The starting design was a 63-residue minibinder with three helices, set against a nucleotidyltransferase from Bacillota. All structures and binding effects described here were computed, not measured.

Target sequence: MSPHKTKRENFIRAVARLDAAVQDYQQYHMESIRDGMIQRFAFSFELAWKALKEYMAEQGVPDLQFPKQILQEAYAAGLIDDQAVWLEMLRARNSMSHIYDDELAAKIAQRIDGVFLPVLQSLVQFFKS

Starting binder: QPPKGLSKEQIIAYLRERHRARMRRFQEAKAAGPEAFLAYLLQPMRQMTPEEQVEYAKRAYAQ

Here is the predicted structure of the unmutated complex.
């Protein structure tokens, strides 16, 4: 038996690690750093919707199982803003099973740096409040 | 989406209200008969692109 950590606790930690990778990528535009940042984004996004699911279940709303449903409900209830950005993150995460293309990787990296990280950080602040 | 500036407690109340409404629709679909109930249970997929349906199935399969 291991110590329990909530999905929210894991999410908060994952976003901090993503932030560090974004800072490294801003300083050193290397493919290996970019690829590591993209993997930390994927992990952080998975934890984001799982943390939302966990939070909603704890509040007596256990009926939603899938990431798009969870994100749409979180937006409708006011847990998150920027629904278009969250759905873009879902599409970016889903596209990563086929990411052999440097142009796609560079595009996703630019979106992580400029748009996705601040939105994930806003959810971190919601959970810490 | 609710008005901006809601407290955490108010957001939770919206979550619960929306959940009750979904459970009511579930009960109504069930009472309407087996075809209506099946359509209700499959509704999430009807709103998805083929790519989203594949990902939906992958995540369901991984559970």
């Amino acid at each position: 038996m291991s110590p329990h950590k909530t999905k929210r606790e894991n999410f908060i930690r994952a976003v901090a690690r993503l932030d560090a990778a974004v800072q490294d990528y801003q300083q050193y535009h290397m493919e290996s750093i970019r690829d590591g940042m993209i993997q930390r984004f994927a992990f952080s996004f998975e934890l984001a919707w799982k943390a939302l699911k966990e939070y909603m279940a704890e509040q007596g709303v256990p009926d939603l199982q899938f990431p798009k449903q969870i994100l749409q409900e979180a937006y409708a209830a006011g847990l998150i803003d920027d629904q278009a950005v969250w759905l873009e993150m879902l599409r970016a995460r889903n596209s990563m099973s086929h990411i052999y293309d440097d142009e796609l990787a560079a595009k996703i990296a630019q979106r992580i740096d400029g748009v996705f990280l601040p939105v994930l950080q806003s959810l971190v602040q919601f959970f810490k409040s | 989406q609710p008005p901006k500036g809601l407290s955490k407690e108010q957001i939770i109340a919206y979550l619960r209200e929306r959940h009750r409404a979904r459970m009511r629709r579930f009960q109504e679909a069930k009472a309407a008969g087996p075809e209506a109930f099946l359509a209700y249970l499959l509704q999430p997929m009807r709103q998805m692109t083929p790519e989203e349906q594949v990902e939906y199935a992958k995540r369901a399969y991984a559970q």

Binder helix 1 supplied most of the contacts. Its Lys8 reached target Phe126 and Ser129, its Ile11 and Leu15 covered a patch including target Met56, Ala77 and Leu79, and its Arg18, His19 and Arg22 faced the target's acidic Asp63 and Glu73. Helix 3 lay around target Phe66.

## Variant 1

Scoring of p.Lys8Gln/p.Glu55Lys placed its predicted binding far below the running best, the starting design. Binder Lys8 had rested on target Phe126 and hydrogen-bonded to the backbone there and at Ser129, while binder Glu55 had touched target Asn94. No reliable pose emerged, and the two effects could not be separated.

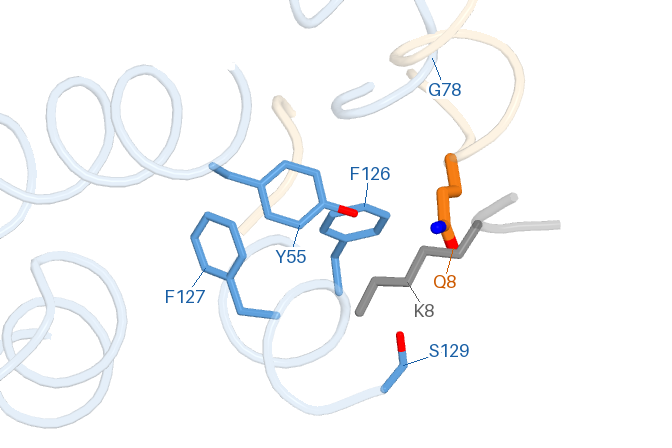
Binder p.Lys8Gln is overlaid on the earlier pose near target Phe126 and Ser129, with the old side chain gray, the new orange and target residues blue. Here and below, any dashes link polar atoms that lie close in one sampled model; the text goes by what most predictions agree on, which may be fewer bonds.

## Variant 2

Under p.Lys8Phe/p.His19Arg, interaction was predicted to be strongly disfavoured. Phenylalanine cannot supply lysine's side-chain hydrogen bonds, and arginine replaced a histidine bonded to target Asp63. Either could have mattered, but the model could not place the binder with confidence.

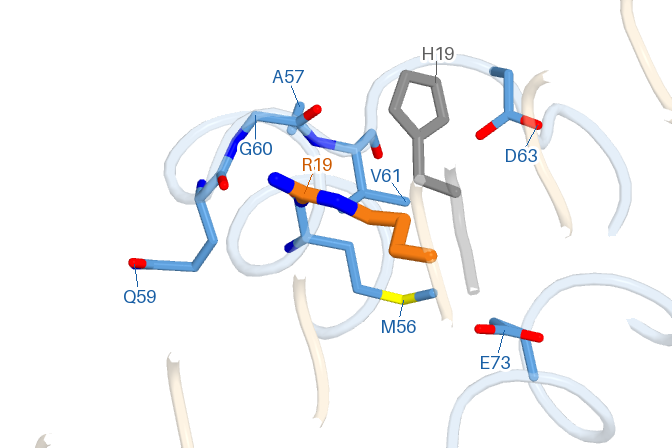
Binder p.His19Arg is overlaid on the earlier pose near target Val61, Asp63 and Glu73.

## Variant 3

For p.Gln1Leu/p.Ile11Leu, the computed verdict was greatly weakened binding. Binder Gln1 had hydrogen-bonded to target Asp81 and the backbone of Tyr75 and Ile80, and binder Ile11 had lain against target Gly78 and Leu79. Lost polarity or altered branching might have been responsible, though the pose was too uncertain to tell.

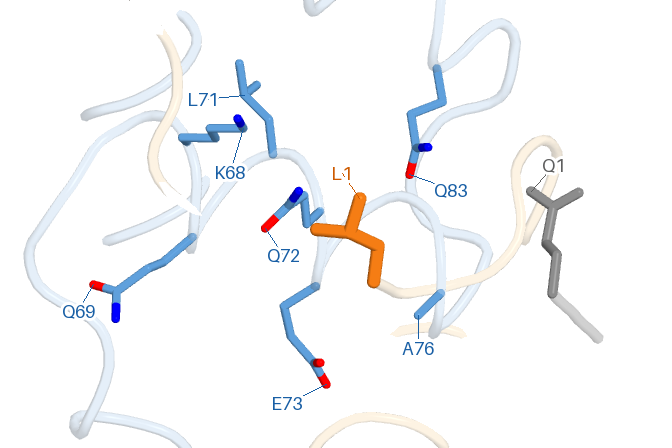
Binder p.Gln1Leu is overlaid on the earlier pose near target Gln72 and Ala76.

## Variant 4

Scoring put p.Lys8Pro far below the running best in predicted binding. This tested binder Lys8 alone and left no dependable pose. Proline both removes the lysine's hydrogen bonds and constrains the helix backbone, so two explanations remained open.

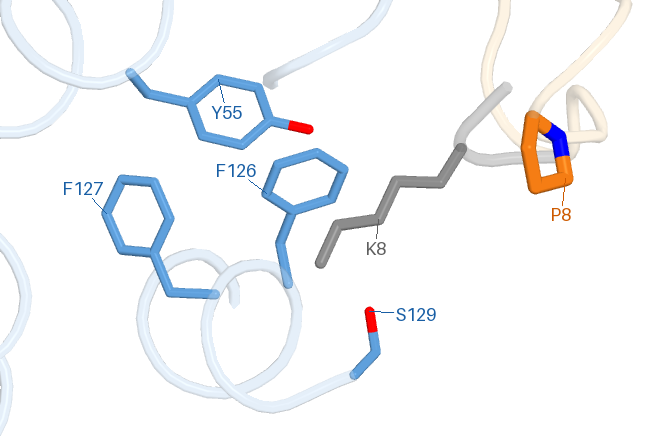
Binder p.Lys8Pro is overlaid on the earlier pose near target Phe126 and Ser129.

## Variant 5

With p.His19Tyr, interaction was predicted to be favoured. This helix 1 position gave up its hydrogen bond to target Asp63 but still touched Val61 and Asp63, and now reached Pro62. The larger ring probably covered this target loop better. The substitution was carried forward.

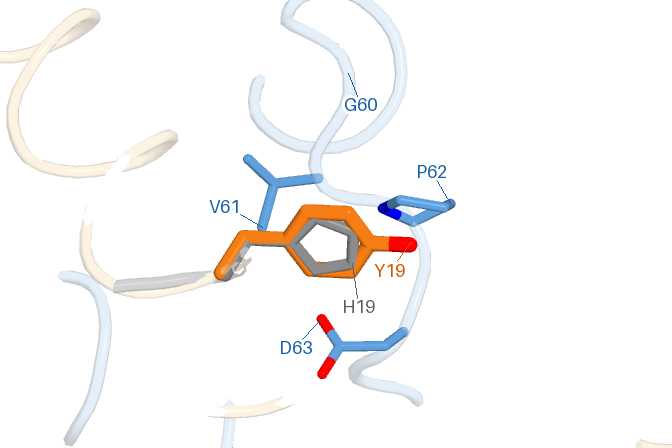
Binder p.His19Tyr is shown beside target Val61, Pro62 and Asp63.

## Variant 6

The prediction for p.Tyr14Ser/p.Glu55Ile was improved binding. Binder position 14 stayed against target Ala77, and position 55, already on target Phe66 in the running best, stayed there too. Isoleucine plausibly suited that aromatic ring better than a carboxylate, though neither change was tested alone. Both were kept, although binder Gln1 and Lys4 lost their polar links to target Asp81.

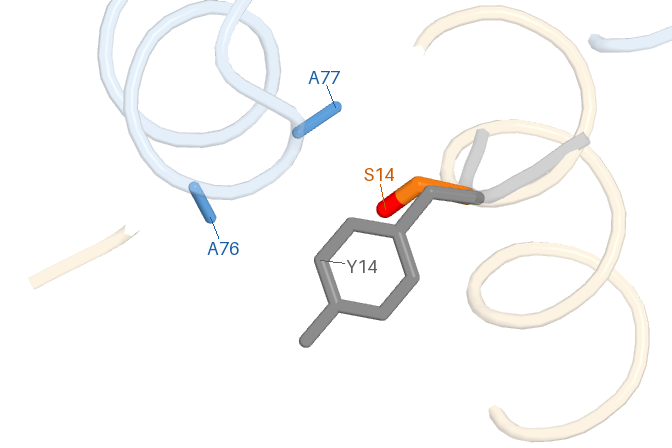
Binder p.Tyr14Ser is shown beside target Ala76 and Ala77.

## Variant 7

Scoring of p.Arg16His placed its expected binding below the running best. Histidine preserved the hydrogen bond from helix 1 to the backbone of target Gln59, so the contacts did not explain the decline.

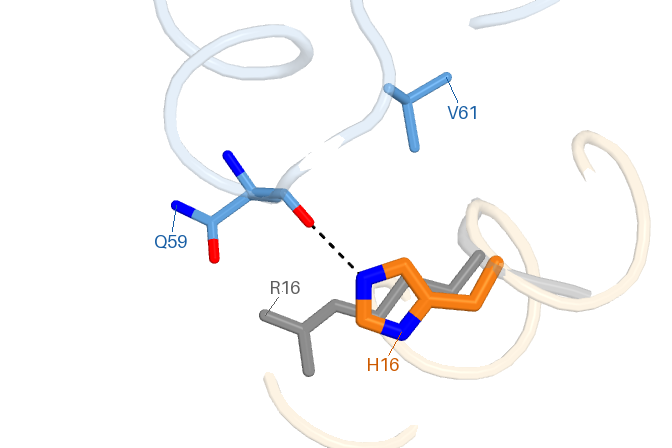
Binder p.Arg16His is shown beside target Gln59 and Val61.

## Variant 8

Under p.Glu52Gln/p.Arg59Ser, modelled interaction was favoured. In helix 3, position 52 remained on target Phe66, while position 59 let go of target Gln65. Binder Gln47 gained a backbone hydrogen bond to target Gln69. A neutral amide may have been easier to bury against Phe66 than a charge, but the credit belonged to the pair, and both entered the running best.

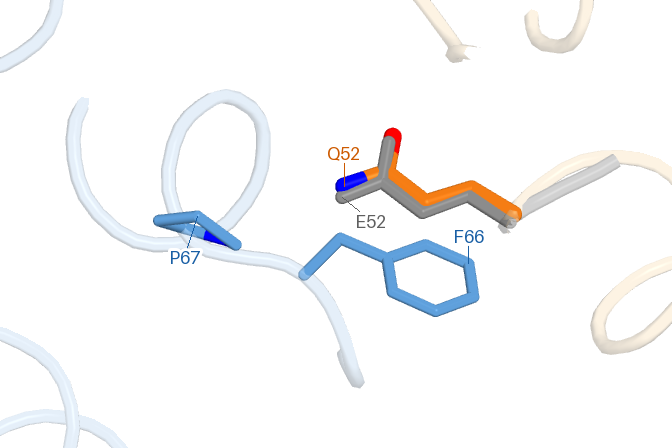
Binder p.Glu52Gln is shown beside target Phe66 and Pro67.

## Variant 9

For p.Lys4Gly/p.Lys8Ala, the computed call was much weaker binding. Loop position 4 only grazed target Asp81 before and after, whereas Ala8 lost the lysine's hold on target Phe126 and Ser129. That pointed to position 8, although glycine might also have loosened the loop.

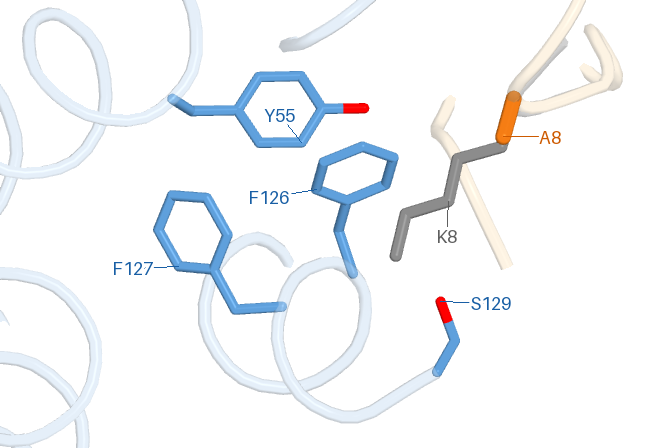
Binder p.Lys8Ala is shown with target Phe126 and Ser129.

## Variant 10

Scoring left p.Met48Phe far below the running best in predicted binding. This residue, in the loop before helix 3, still touched target Phe66 and Gln69, but neighbouring binder Gln47 lost its backbone hydrogen bond to Gln69. A rigid ring may have fitted less well than flexible methionine.

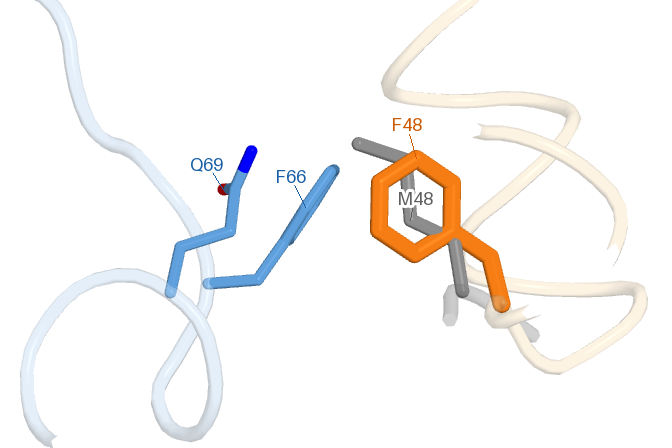
Binder p.Met48Phe is shown beside target Phe66 and Gln69.

## Variant 11

With p.Leu15Phe/p.Arg18Ile, interaction was predicted to be heavily disfavoured. In helix 1, Leu15 had nestled against target Met56 and Ala77, and Arg18 had formed a salt bridge with target Glu73. Crowding and lost charge pairing were both plausible, but there was no trustworthy pose to inspect.

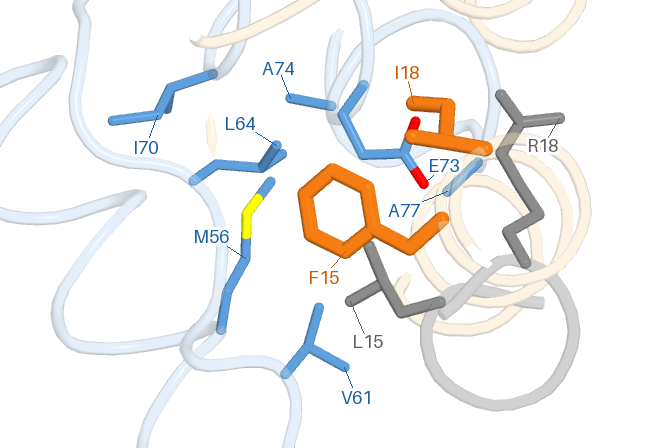
Binder p.Leu15Phe/p.Arg18Ile is overlaid on the earlier pose near target Met56, Glu73 and Ala77.

## Variant 12

The prediction for p.Tyr19His/p.Gln52Glu was sharply weakened binding. Both substitutions restored starting residues. Binder His19 regained its hydrogen bond to target Asp63 but lost Pro62, and binder Glu52 returned a charge to the side of target Phe66. Binder Gln47 also lost its contact with target Lys68 and its backbone bond to Gln69. The recovered hydrogen bond evidently did not compensate.

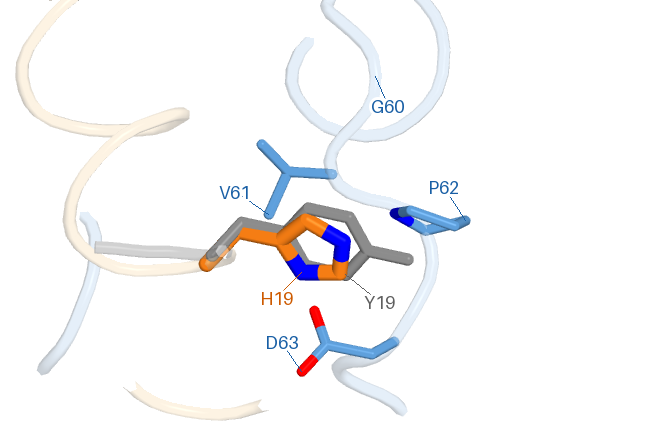
Binder p.Tyr19His is shown beside target Val61, Pro62 and Asp63.

## Variant 13

Scoring of p.Arg22Lys put its modelled binding far below the running best. From helix 1, Arg22 had formed salt bridges with both target Asp63 and Glu73, whereas lysine merely brushed Leu64 and Glu73. Since the charge was unchanged, arginine's reach and broad guanidinium group were probably what spanned the two acids.

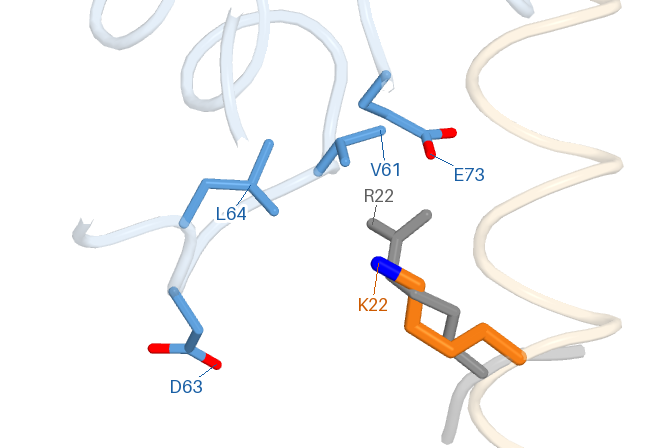
Binder p.Arg22Lys is shown with target Asp63, Leu64 and Glu73.

## Variant 14

Under p.Lys8Val/p.Arg22Val, computed interaction was strongly disfavoured. The binder could not be placed reliably. Short, nonpolar valine offers neither Lys8's hydrogen bonds to the target backbone nor Arg22's salt bridges, consistent with the earlier results at both binder positions.

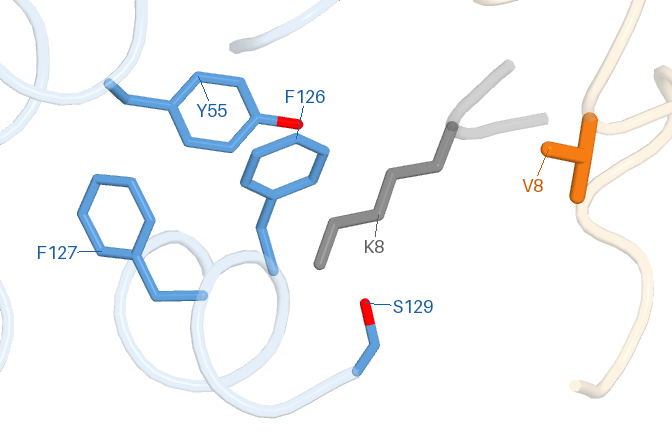
Binder p.Lys8Val is overlaid on the earlier pose near target Phe126 and Ser129.

## Variant 15

For p.Pro2Thr/p.Leu6Phe, the predicted verdict was weaker binding. In the binder's opening loop, position 2 left target Tyr75 and only skimmed Gly78, while Phe6 settled against target Gly78 more fully than leucine had. Losing proline's contact or rigidity may have outweighed that gain.

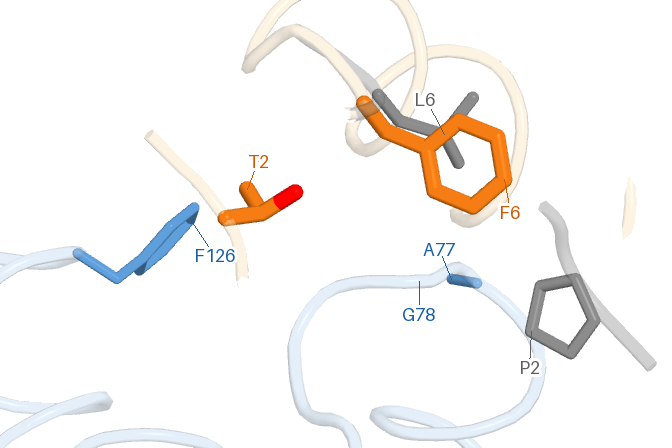
Binder p.Pro2Thr/p.Leu6Phe is shown near target Ala77, Gly78 and Phe126, with the old binder overlaid on the new pose.

## Variant 16

Scoring placed p.Tyr19Gly/p.Gln52Glu far below the running best in expected binding. Binder Gly19 scarcely reached target Gly60 and Val61, while binder Glu52 stayed on target Phe66. Binder Arg16 and Arg22 lost their bonds to target Gln59 and Asp63, respectively. Replacing a ring with helix-destabilising glycine may have unsettled this stretch, though the restored charge could also have contributed.

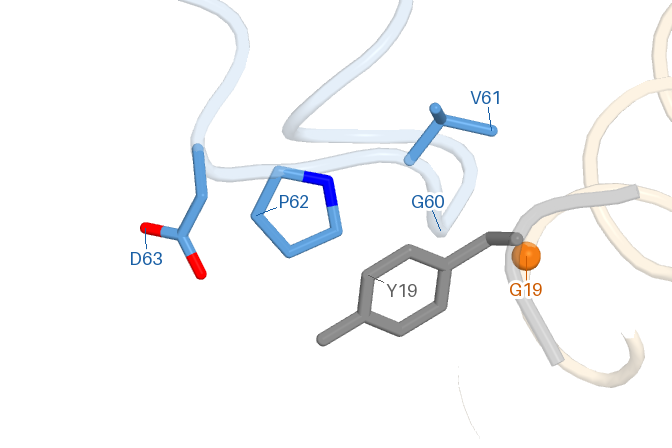
Binder p.Tyr19Gly is shown with target Gly60, Val61, Pro62 and Asp63.

## Variant 17

With p.Gln1Phe/p.Gln52Glu, interaction was predicted to be greatly disfavoured. Binder position 1 lost only a marginal contact with target Tyr75. Binder Glu52 remained on target Phe66, but binder Gln47 lost its backbone bond to target Gln69. Every variant restoring Glu52 fared much worse, which implicated that charge without isolating it.

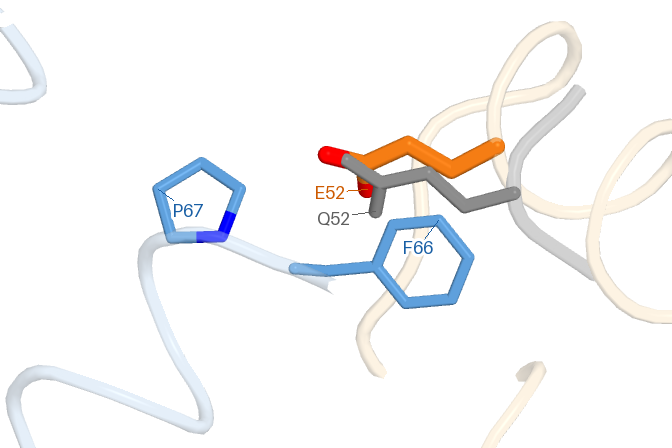
Binder p.Gln52Glu is shown beside target Phe66 and Pro67.

## What the target wanted

The best design was variant 8, carrying p.Tyr14Ser/p.His19Tyr/p.Glu52Gln/p.Glu55Ile/p.Arg59Ser. Its predicted binding was far better than the starting design's, and its interface was modelled with confidence.

Final binder: QPPKGLSKEQIIASLRERYRARMRRFQEAKAAGPEAFLAYLLQPMRQMTPEQQVIYAKSAYAQ

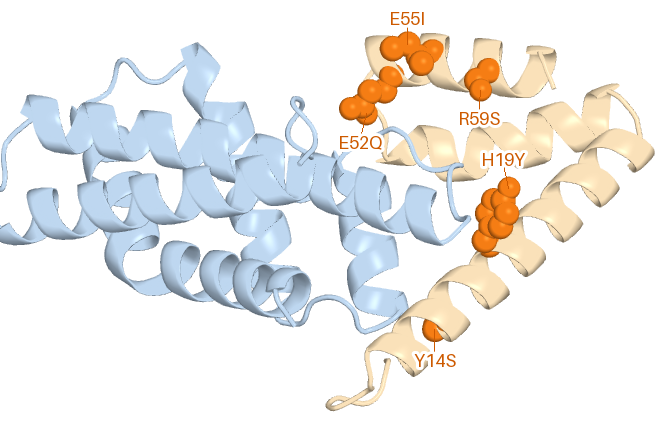
The whole final complex is shown with the target pale blue, the binder pale orange and side chains that differ from the start as orange spheres.

The predictions favoured an interface carried by binder helix 1, with lysine at position 8 to reach the target backbone at Phe126 and Ser129, and arginine at 22 to bridge target Asp63 and Glu73. Between them, they preferred arginine to histidine at 16, and a broad tyrosine ring at 19 over target Val61 to Asp63. Binder Leu15 and Arg18 appeared worth keeping, although they were only changed together.

Around target Phe66, the predictions favoured uncharged binder side chains: flexible methionine at 48 and, on the evidence of paired substitutions, glutamine at 52 and isoleucine at 55. They argued against replacing Lys8, exchanging Arg22 even for lysine, shrinking Tyr19, putting phenylalanine at 48 and, less certainly, returning an acid to 52.